A cysteine at the end of a helix, just ahead of a histidine and a glutamate in the adjoining loop, marked this site on a DNA-binding MarR family transcriptional regulator from Actinomycetes. Binding was never measured: every structure and outcome here was computed.

Target sequence: MPKQTREQRLLELVSAFTELGPAWVRWVHACLPAQTVSYPRLRLLSGLKCHEGGMTMKQLATALEVTPRRVTALVDALEEDGLVERFAHPGDGRSTVVVISKRGLAQHREAWTQHQDEVAVAFGDLSNADQEQLLAITYRLTDAFRARLEAKATVTNPEPAPESTIIRRNRRLRTAPPGIGA

Starting nanobody (VHH): QVQLVESGGGSVQAGGSLRLSCAASGYDVSNYNLGWFRQAPGKEREGVAALNLSGFSPYYADSVKGRFTVSLDNAKNTVYLQMNSLKPEDTALYYCAAQPKSRPGLLEPETYEYWGQGTQVTVSA

A model of the two together, with the target as the first chain:
């Protein structure tokens, strides 16, 4: 049989990833226990658990690879449920530091490991060799996408407004305790 | 000129806790995967815990899962290993190590480029 051209293969990869994305999201969500926060919120808690001293909203947006508006929505929901707390950054009063609460730690502990174990079951259908290849390829693609996205953002935003100008998001926040703030 | 310096080792009775620190200099820890390794006398160095910040995914060896926790403090450029419910089998020289991001084998010593000098942990029965 004639082989695909390189061009045909590249376009087929685009199509395959377009189908894989929603399937992955559905699988991840299907593995959540009932009464668990949404996966994006759980993932945000997981990141906070790994970062002593908390994370700024900017650090969260970067780490989660989502917009600042999306981070704000996630943090608002978690704060409303008592799972995180906000503090003014000790060195920059315009910045907000987010810290996981005791209730947030407990909820993360109840859900995270079991969820990750269940999600991982789907990879068990692959051979060990395929799992190793997939892991390497996935890391390489992730880095390539991040680099290309960073390059596009630099080109499309040549004149950023001064970010030191705070217009309205300086809510009355408690001062961060000692050791809180990154 | 990446440097890693461990601290916090010591002696403790079984069931006790210790917290190891790994201070990094010469680079930003957010650009590397960070791992804790240990080597008991006469044994091969083995992975204990690693932190892949890109995926918010800590990884643990089965022998320490549920007892050890790895974490990062960005402001101090420091990685921690909290060790609870310590057992005599945990006695070893513990090392902090770093590998470039996007490298598999987070618990495999062969994939790590930078190493600390080690800190001794001794757990008595």
């Amino acid at each position: 049989m004639p082989k695909q051209t390189r061009e045909q293969r590249l376009l087929e990869l685009v199509s395959a990833f377009t189908e894989l994305g929603p399937a992955w999201v559905r699988w991840v969500h299907a593995c959540l226990p009932a009464q668990t926060v949404s996966y994006p919120r759980l993932r945000l808690l997981s990141g906070l658990k790994c970062h002593e001293g908390g994370m700024t909203m900017k650090q969260l947006a970067t780490a989660l690879e989502v917009t600042p508006r999306r981070v704000t929505a996630l943090v608002d929901a978690l704060e409303e449920d008592g799972l995180v707390e906000r503090f003014a950054h000790p060195g920059d009063g315009r910045s907000t530091v987010v810290v996981i609460s005791k209730r947030g730690l407990a909820q993360h502990r109840e859900a995270w490991t079991q969820h990750q174990d269940e999600v991982a079951v789907a990879f068990g259908d692959l051979s060990n060799a395929d799992q190793e290849q997939l892991l390497a390829i996935t890391y390489r693609l992730t880095d390539a996408f991040r680099a290309r996205l960073e390059a596009k953002a630099t080109v499309t935003n040549p004149e950023p407004a001064p970010e030191s100008t705070i217009i309205r998001r300086n809510r009355r926040l408690r001062t961060a305790p000692p050791g809180i703030g990154a | 000129q990446v440097q890693l310096v461990e601290s916090g080792g010591g002696s403790v009775q079984a069931g006790g806790s210790l917290r190891l620190s790994c201070a990094a200099s010469g680079y930003d820890v957010s650009n590397y995967n960070l791992g804790w390794f240990r080597q008991a006398p006469g044994k091969e160095r083995e992975g204990v815990a690693a932190l892949n910040l890109s995926g918010f995914s800590p990884y643990y060896a089965d022998s320490v899962k549920g007892r050890f926790t790895v974490s990062l403090d960005n402001a101090k450029n420091t990685v921690y290993l909290q060790m609870n419910s310590l057992k005599p089998e945990d006695t070893a020289l513990y090392y902090c190590a770093a590998q470039p991001k996007s490298r598999p084998g987070l618990l495999e010593p062969e994939t790590y480029e930078y190493w600390g000098q080690g800190t001794q942990v001794t757990v008595s029965a």

Residues are numbered sequentially along each chain, without an antibody scheme. At the start, the binder's CDR2 rested Leu51 and Pro58 against target Cys50, and set Phe56 among target Arg43, Gly47, Ala63 and Leu64. Its framework gathered around target Glu52, while CDR3 met the target helix bearing Tyr139, Asp143 and Arg146. Each variant carried one or more swaps in the binder and was compared with the parent, the best design up to that point.

## Leu106Gly

Leu106Gly weakened predicted affinity for the target, so the starting design remained the parent. This CDR3 leucine had only grazed target Tyr139, and glycine made no lasting contact. The binder also shifted, losing its hydrogen bonds to target Tyr139 and Asp143 and its packing on target Leu135. Glycine frees the backbone, so the leucine may have mattered more for holding the loop in shape than for touching the target.

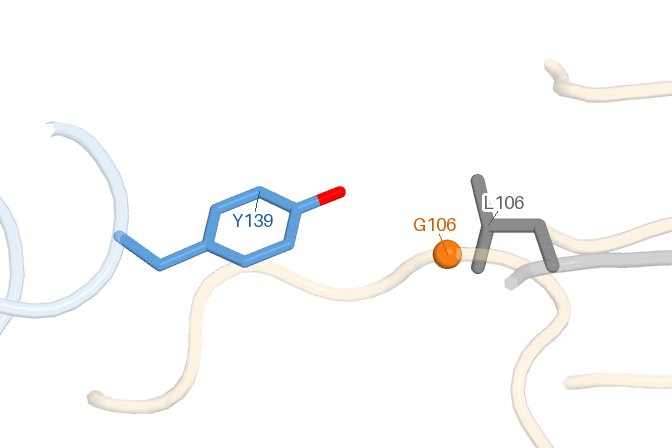
Leu106Gly beside target Tyr139, with the old side chain in gray, the new residue in orange and the target in blue. In every panel, a dashed line is a polar contact in that particular model; a bond that most other predictions lack is treated as absent in the text.

## Leu51Glu

For the binder carrying Leu51Glu, modelled association was strongly disfavored relative to the parent, and the swap was dropped. Leucine had rested against target Cys50, but the variant could not be placed reliably, leaving no new contacts to read. A plausible cause was the cost of stripping water from a charged group beside a largely nonpolar cysteine.

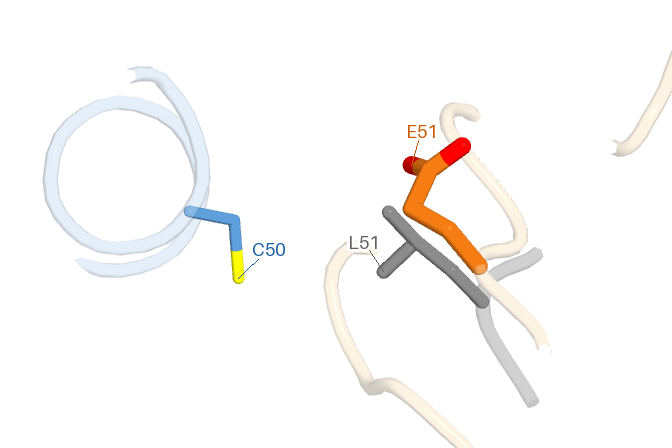
Leu51Glu and target Cys50.

## Asn52Ala

According to the structural model, Asn52Ala left binding essentially unaffected, and the parent was retained. The CDR2 asparagine had formed a hydrogen bond to target Tyr139, whereas alanine had no consistent partner. That bond apparently added little, as can happen when water serves both groups about equally well.

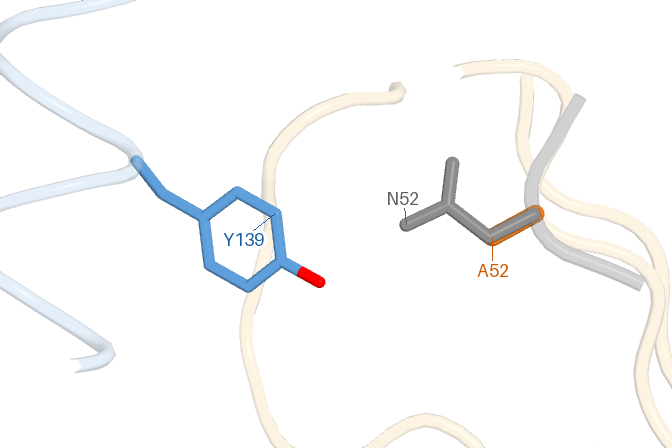
Asn52Ala near target Tyr139.

## Leu51Pro + Ser54Gly

The Leu51Pro + Ser54Gly variant showed much poorer predicted binding and was discarded. It removed both the leucine that met target Cys50 and the hydroxyl that bonded to target Arg146, and no dependable arrangement of the complex emerged. Proline restricts a backbone and glycine loosens it, so CDR2 may also have changed shape. Neither swap could be blamed alone.

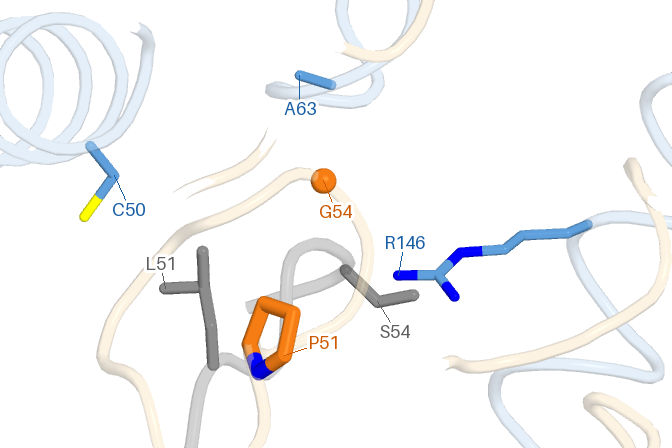
Leu51Pro + Ser54Gly with target Cys50, Ala63 and Arg146.

## Pro58Met + Lys101Leu

The computed effect of Pro58Met + Lys101Leu was unfavorable for binding, so neither swap was kept. Methionine lay against target Cys50, as proline had. In CDR3, leucine removed a positive charge near target Arg146 and only brushed target Asp143. Relieving that repulsion might have been expected to help, and the contacts did not explain the decline.

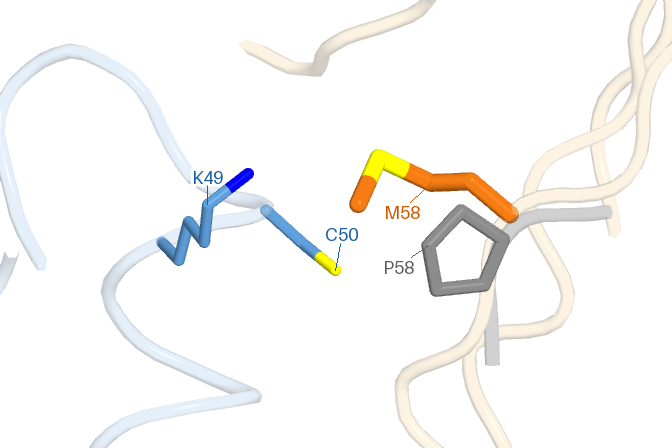
Pro58Met beside target Lys49 and Cys50.

## Ser102Gly

Ser102Gly lowered predicted affinity, and the parent stood. This CDR3 serine had leaned on target Tyr139 and hydrogen-bonded to target Asp143; glycine scarcely reached either. Binder Asn52 also lost its hydrogen bond, and binder Pro58 its packing. A small hydroxyl side chain suits a neighboring carboxylate, and here it probably helped anchor the loop.

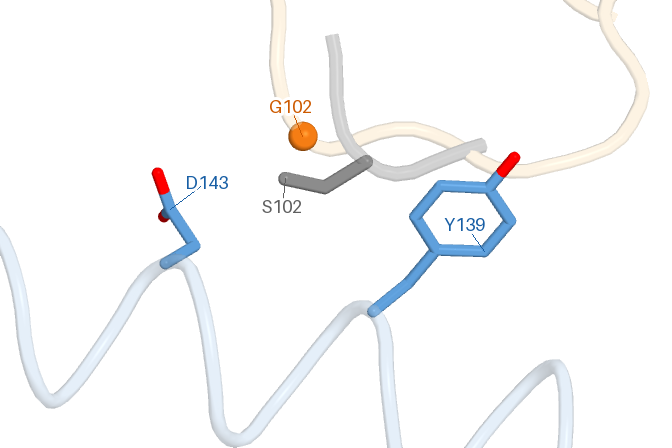
Ser102Gly with target Tyr139 and Asp143.

## Leu51Arg

With Leu51Arg, association was predicted to be less favorable than for the parent, and leucine stayed. Arginine gave up the packing on target Cys50 for a glancing contact with target His51. Hydrogen bonds to target Tyr139, Asp143 and Arg146 disappeared too. Since both charges had now fared badly here, the position seemed to prefer a nonpolar side chain of leucine's shape.

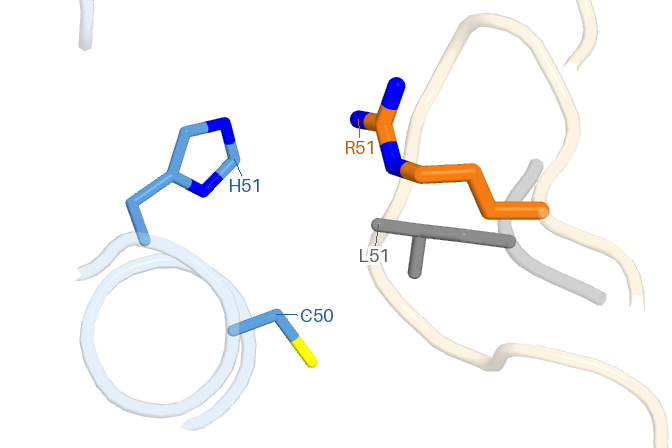
Leu51Arg near target Cys50 and His51.

## Leu34His + Ser57Ile

In the model, Leu34His + Ser57Ile increased binding, and this variant became the parent. Position 34 in CDR1 had no persistent target contact before or after. In CDR2, Ser57 had none either, but isoleucine just reached target Trp112 and Gln116. The hydrogen bond from binder Asn52 to target Tyr139 was lost. Extra nonpolar surface near the tryptophan may have helped, although neither swap was tested separately.

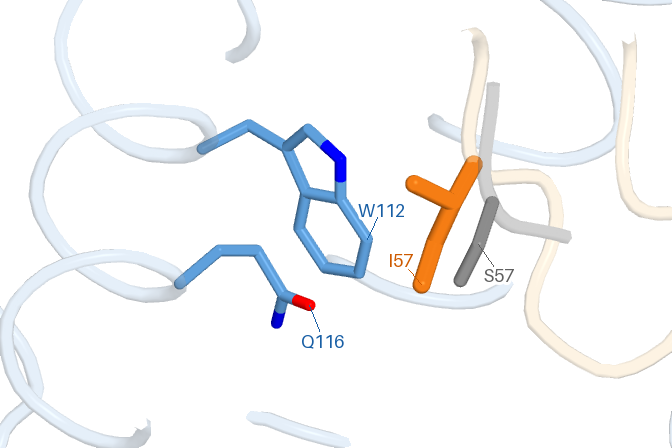
Ser57Ile with target Trp112 and Gln116.

## Ser30Asp

The Ser30Asp variant showed about the same predicted binding and was not carried forward. Where the CDR1 serine had lacked a regular partner, aspartate hydrogen-bonded to target His51, and binder Asn74 settled against the same histidine. The cost of partly burying a carboxylate may have cancelled what these contacts offered.

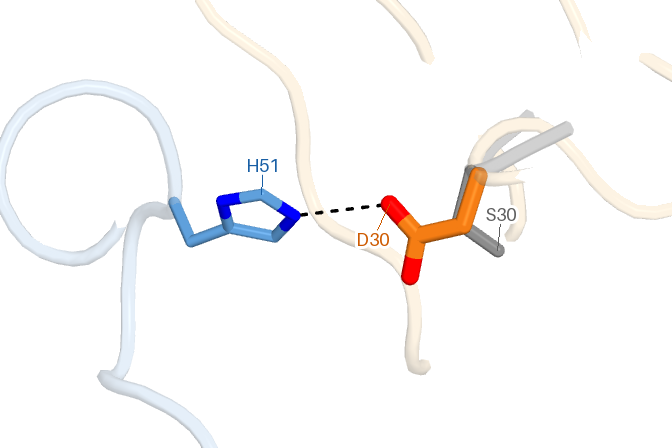
Ser30Asp beside target His51.

## Gly55Ser

The modelled effect of Gly55Ser was favorable for binding, and the swap joined the parent. Glycine had skimmed target Trp112, and serine lightly touched target Arg43 as well. Binder Ile57 now packed against target Gln116, while binder Phe56 lost its packing on target Ala63. Such modest changes gave no clear explanation, though serine may have steadied CDR2 by limiting its flexibility.

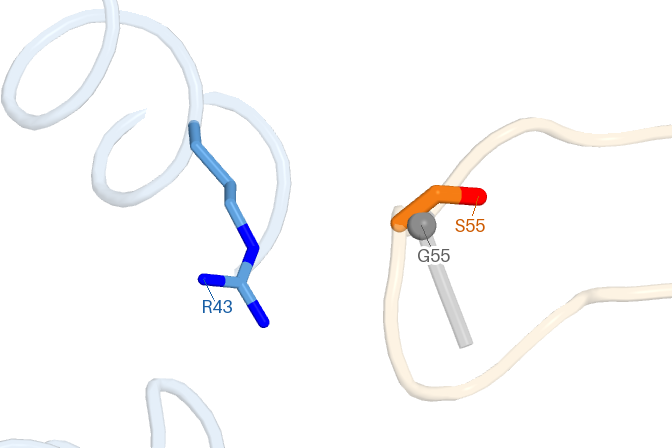
Gly55Ser near target Arg43.

## Pro58Thr

Pro58Thr improved predicted affinity and was carried forward. By this stage the proline no longer held a consistent target contact, and threonine made only a light one with target Cys50. Nearby, binder Phe56 regained its backbone hydrogen bond to target Ser46 and its packing on target Ala63. Removing the proline ring may have let the loop seat that phenylalanine better.

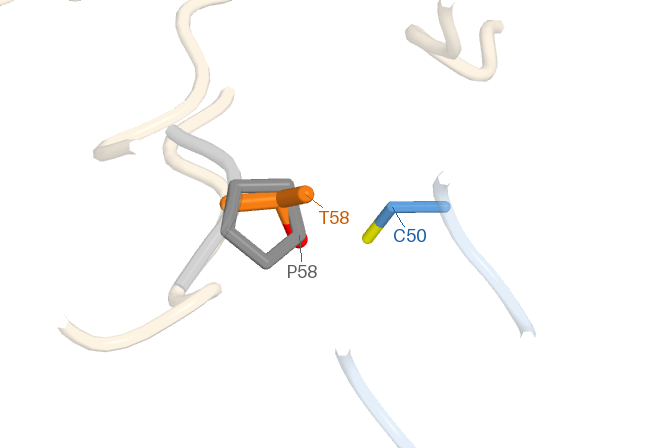
Pro58Thr and target Cys50.

## Leu53Ile + Phe56Leu

For the binder carrying Leu53Ile + Phe56Leu, computed association was disfavored, and the parent was kept. Position 53 still brushed target Ala63 but no longer reached target His51. Leucine at 56 preserved the backbone bond to target Ser46 and the packing on target Ser46 and Gly47, yet lost target His51 and Ala63. It probably filled less of the pocket than the aromatic ring, though the other swap may have contributed.

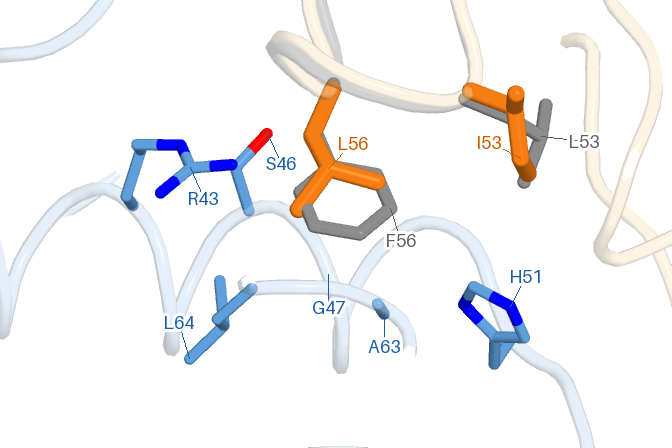
Leu53Ile + Phe56Leu among target Ser46, Gly47, His51 and Ala63.

## Phe56Val

According to the model, Phe56Val sharply decreased binding, and it was rejected. Valine kept the backbone bond to target Ser46 and lay against target Ser46, Gly47 and Cys50, but the ring's contacts with target His51 and Ala63 were gone. This single swap isolated the position and suggested that a short, branched side chain could not replace phenylalanine's broad reach.

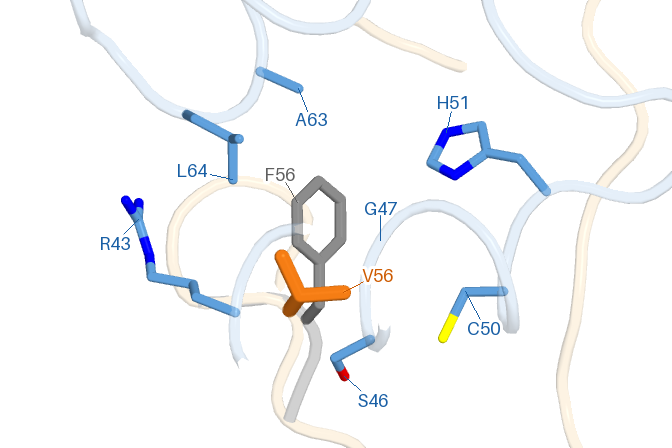
Phe56Val among target Ser46, Gly47, Cys50, His51 and Ala63.

## Asp28Thr

The Asp28Thr variant showed essentially unchanged binding in the prediction, so the parent stayed. Neither residue at this CDR1 position engaged the target consistently, which probably explained the tolerance. Elsewhere, binder Asn74 gained a hydrogen bond to target Gln59, and binder Phe56 slipped away from target Ala63.

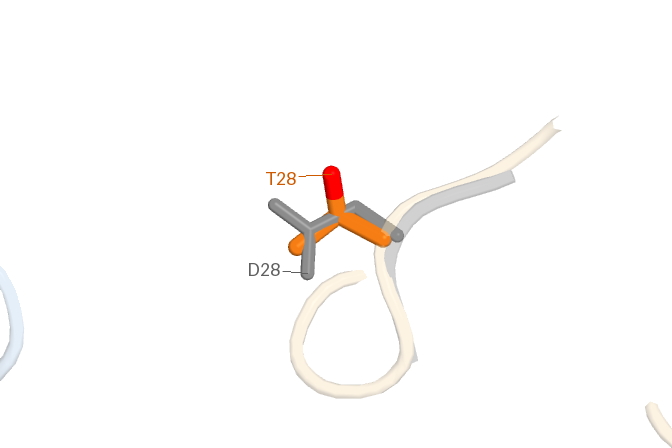
Asp28Thr, with no target residue close enough to be drawn.

## Leu51Tyr + Thr58Ile

The predicted effect of Leu51Tyr + Thr58Ile was unfavorable for binding, and both swaps were set aside. Tyrosine added target His51 to the existing Cys50 contact, and isoleucine met that cysteine more fully than threonine had. However, binder Phe56 traded target His51 for Arg43 and Leu64, binder Ser102 lost a hydrogen bond to target Arg146, and binder Asp73 approached the like-charged target Glu52. Added bulk around the cysteine may have displaced its neighbors, with each swap's share unknown.

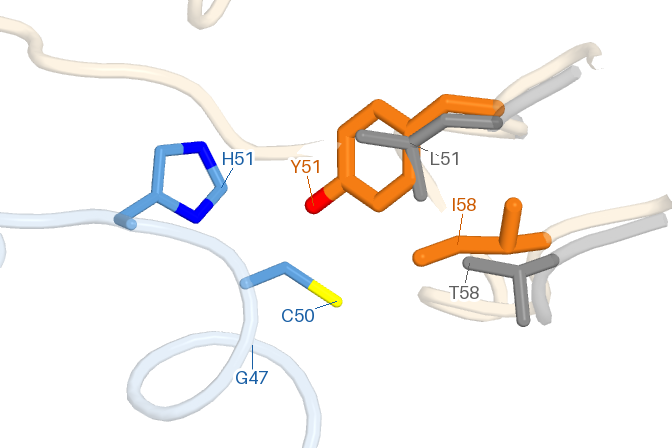
Leu51Tyr + Thr58Ile with target Gly47, Cys50 and His51.

## Ser54Leu + Arg103His

Ser54Leu + Arg103His greatly weakened predicted affinity and was not adopted. Leucine retained the backbone hydrogen bond to target Arg43 but had no hydroxyl for target Arg146. Binder Ser102 also lost its bond to target Arg146, and binder Phe56 lost its bond to target Ser46 and its packing on target Ala63. Position 103 in CDR3 grazed target Tyr139 either way. The contacts pointed toward position 54, without proving it responsible.

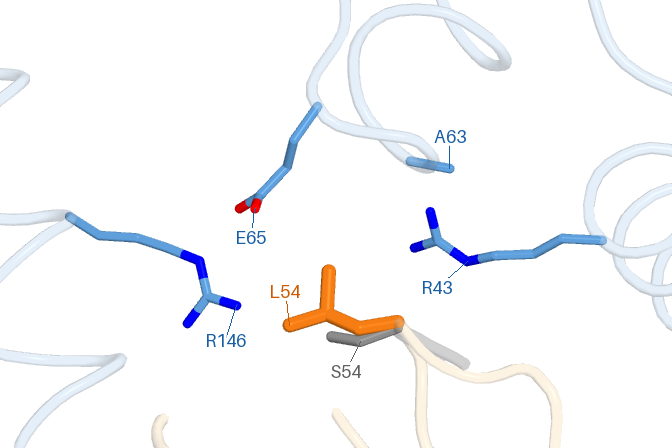
Ser54Leu among target Arg43, Ala63, Glu65 and Arg146.

## What the predictions favored

The best design carried Leu34His + Gly55Ser + Ser57Ile + Pro58Thr. It was predicted to bind far better than the starting nanobody, with a confidently modelled interface.

Final sequence: QVQLVESGGGSVQAGGSLRLSCAASGYDVSNYNHGWFRQAPGKEREGVAALNLSSFITYYADSVKGRFTVSLDNAKNTVYLQMNSLKPEDTALYYCAAQPKSRPGLLEPETYEYWGQGTQVTVSA

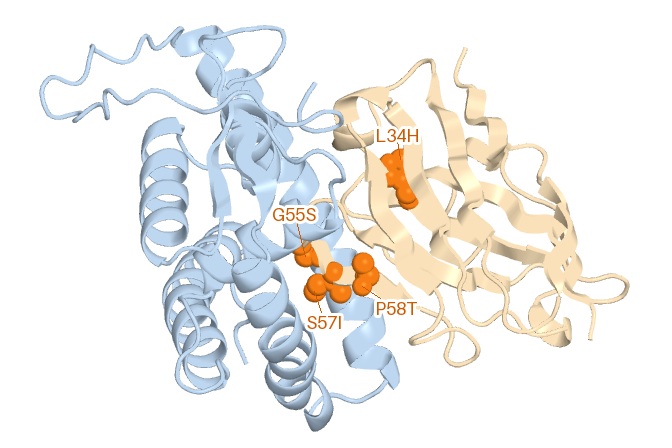
The final complex, with the target in pale blue, the binder in pale orange and side chains that differ from the start as orange spheres.

The predictions favored a binder centered on CDR2, with leucine at 51 against target Cys50 and an aromatic ring at 56 spanning target Ser46, Gly47, His51 and Ala63. A small hydroxyl side chain at 54 appeared to suit target Arg146. Gains came around these anchors, from serine at 55, threonine at 58, and isoleucine at 57 together with histidine at 34.

In CDR3, they favored keeping Leu106 and Ser102, the serine bonding to target Asp143 and Arg146 while binder Pro104 lay on target Tyr139. The framework contacts went untested but persisted: binder Arg19 formed a salt bridge with target Glu52, which binder Ser71, Leu72 and Tyr80 also held.

The predictions argued against charge at binder position 51, a smaller side chain at 56, and glycine at 102 or 106. Paired swaps also cautioned against extra bulk at 51, 54 and 58. An added hydrogen bond from CDR1 brought no predicted gain, so the favored approach was to preserve the anchors and adjust the CDR2 residues beside them.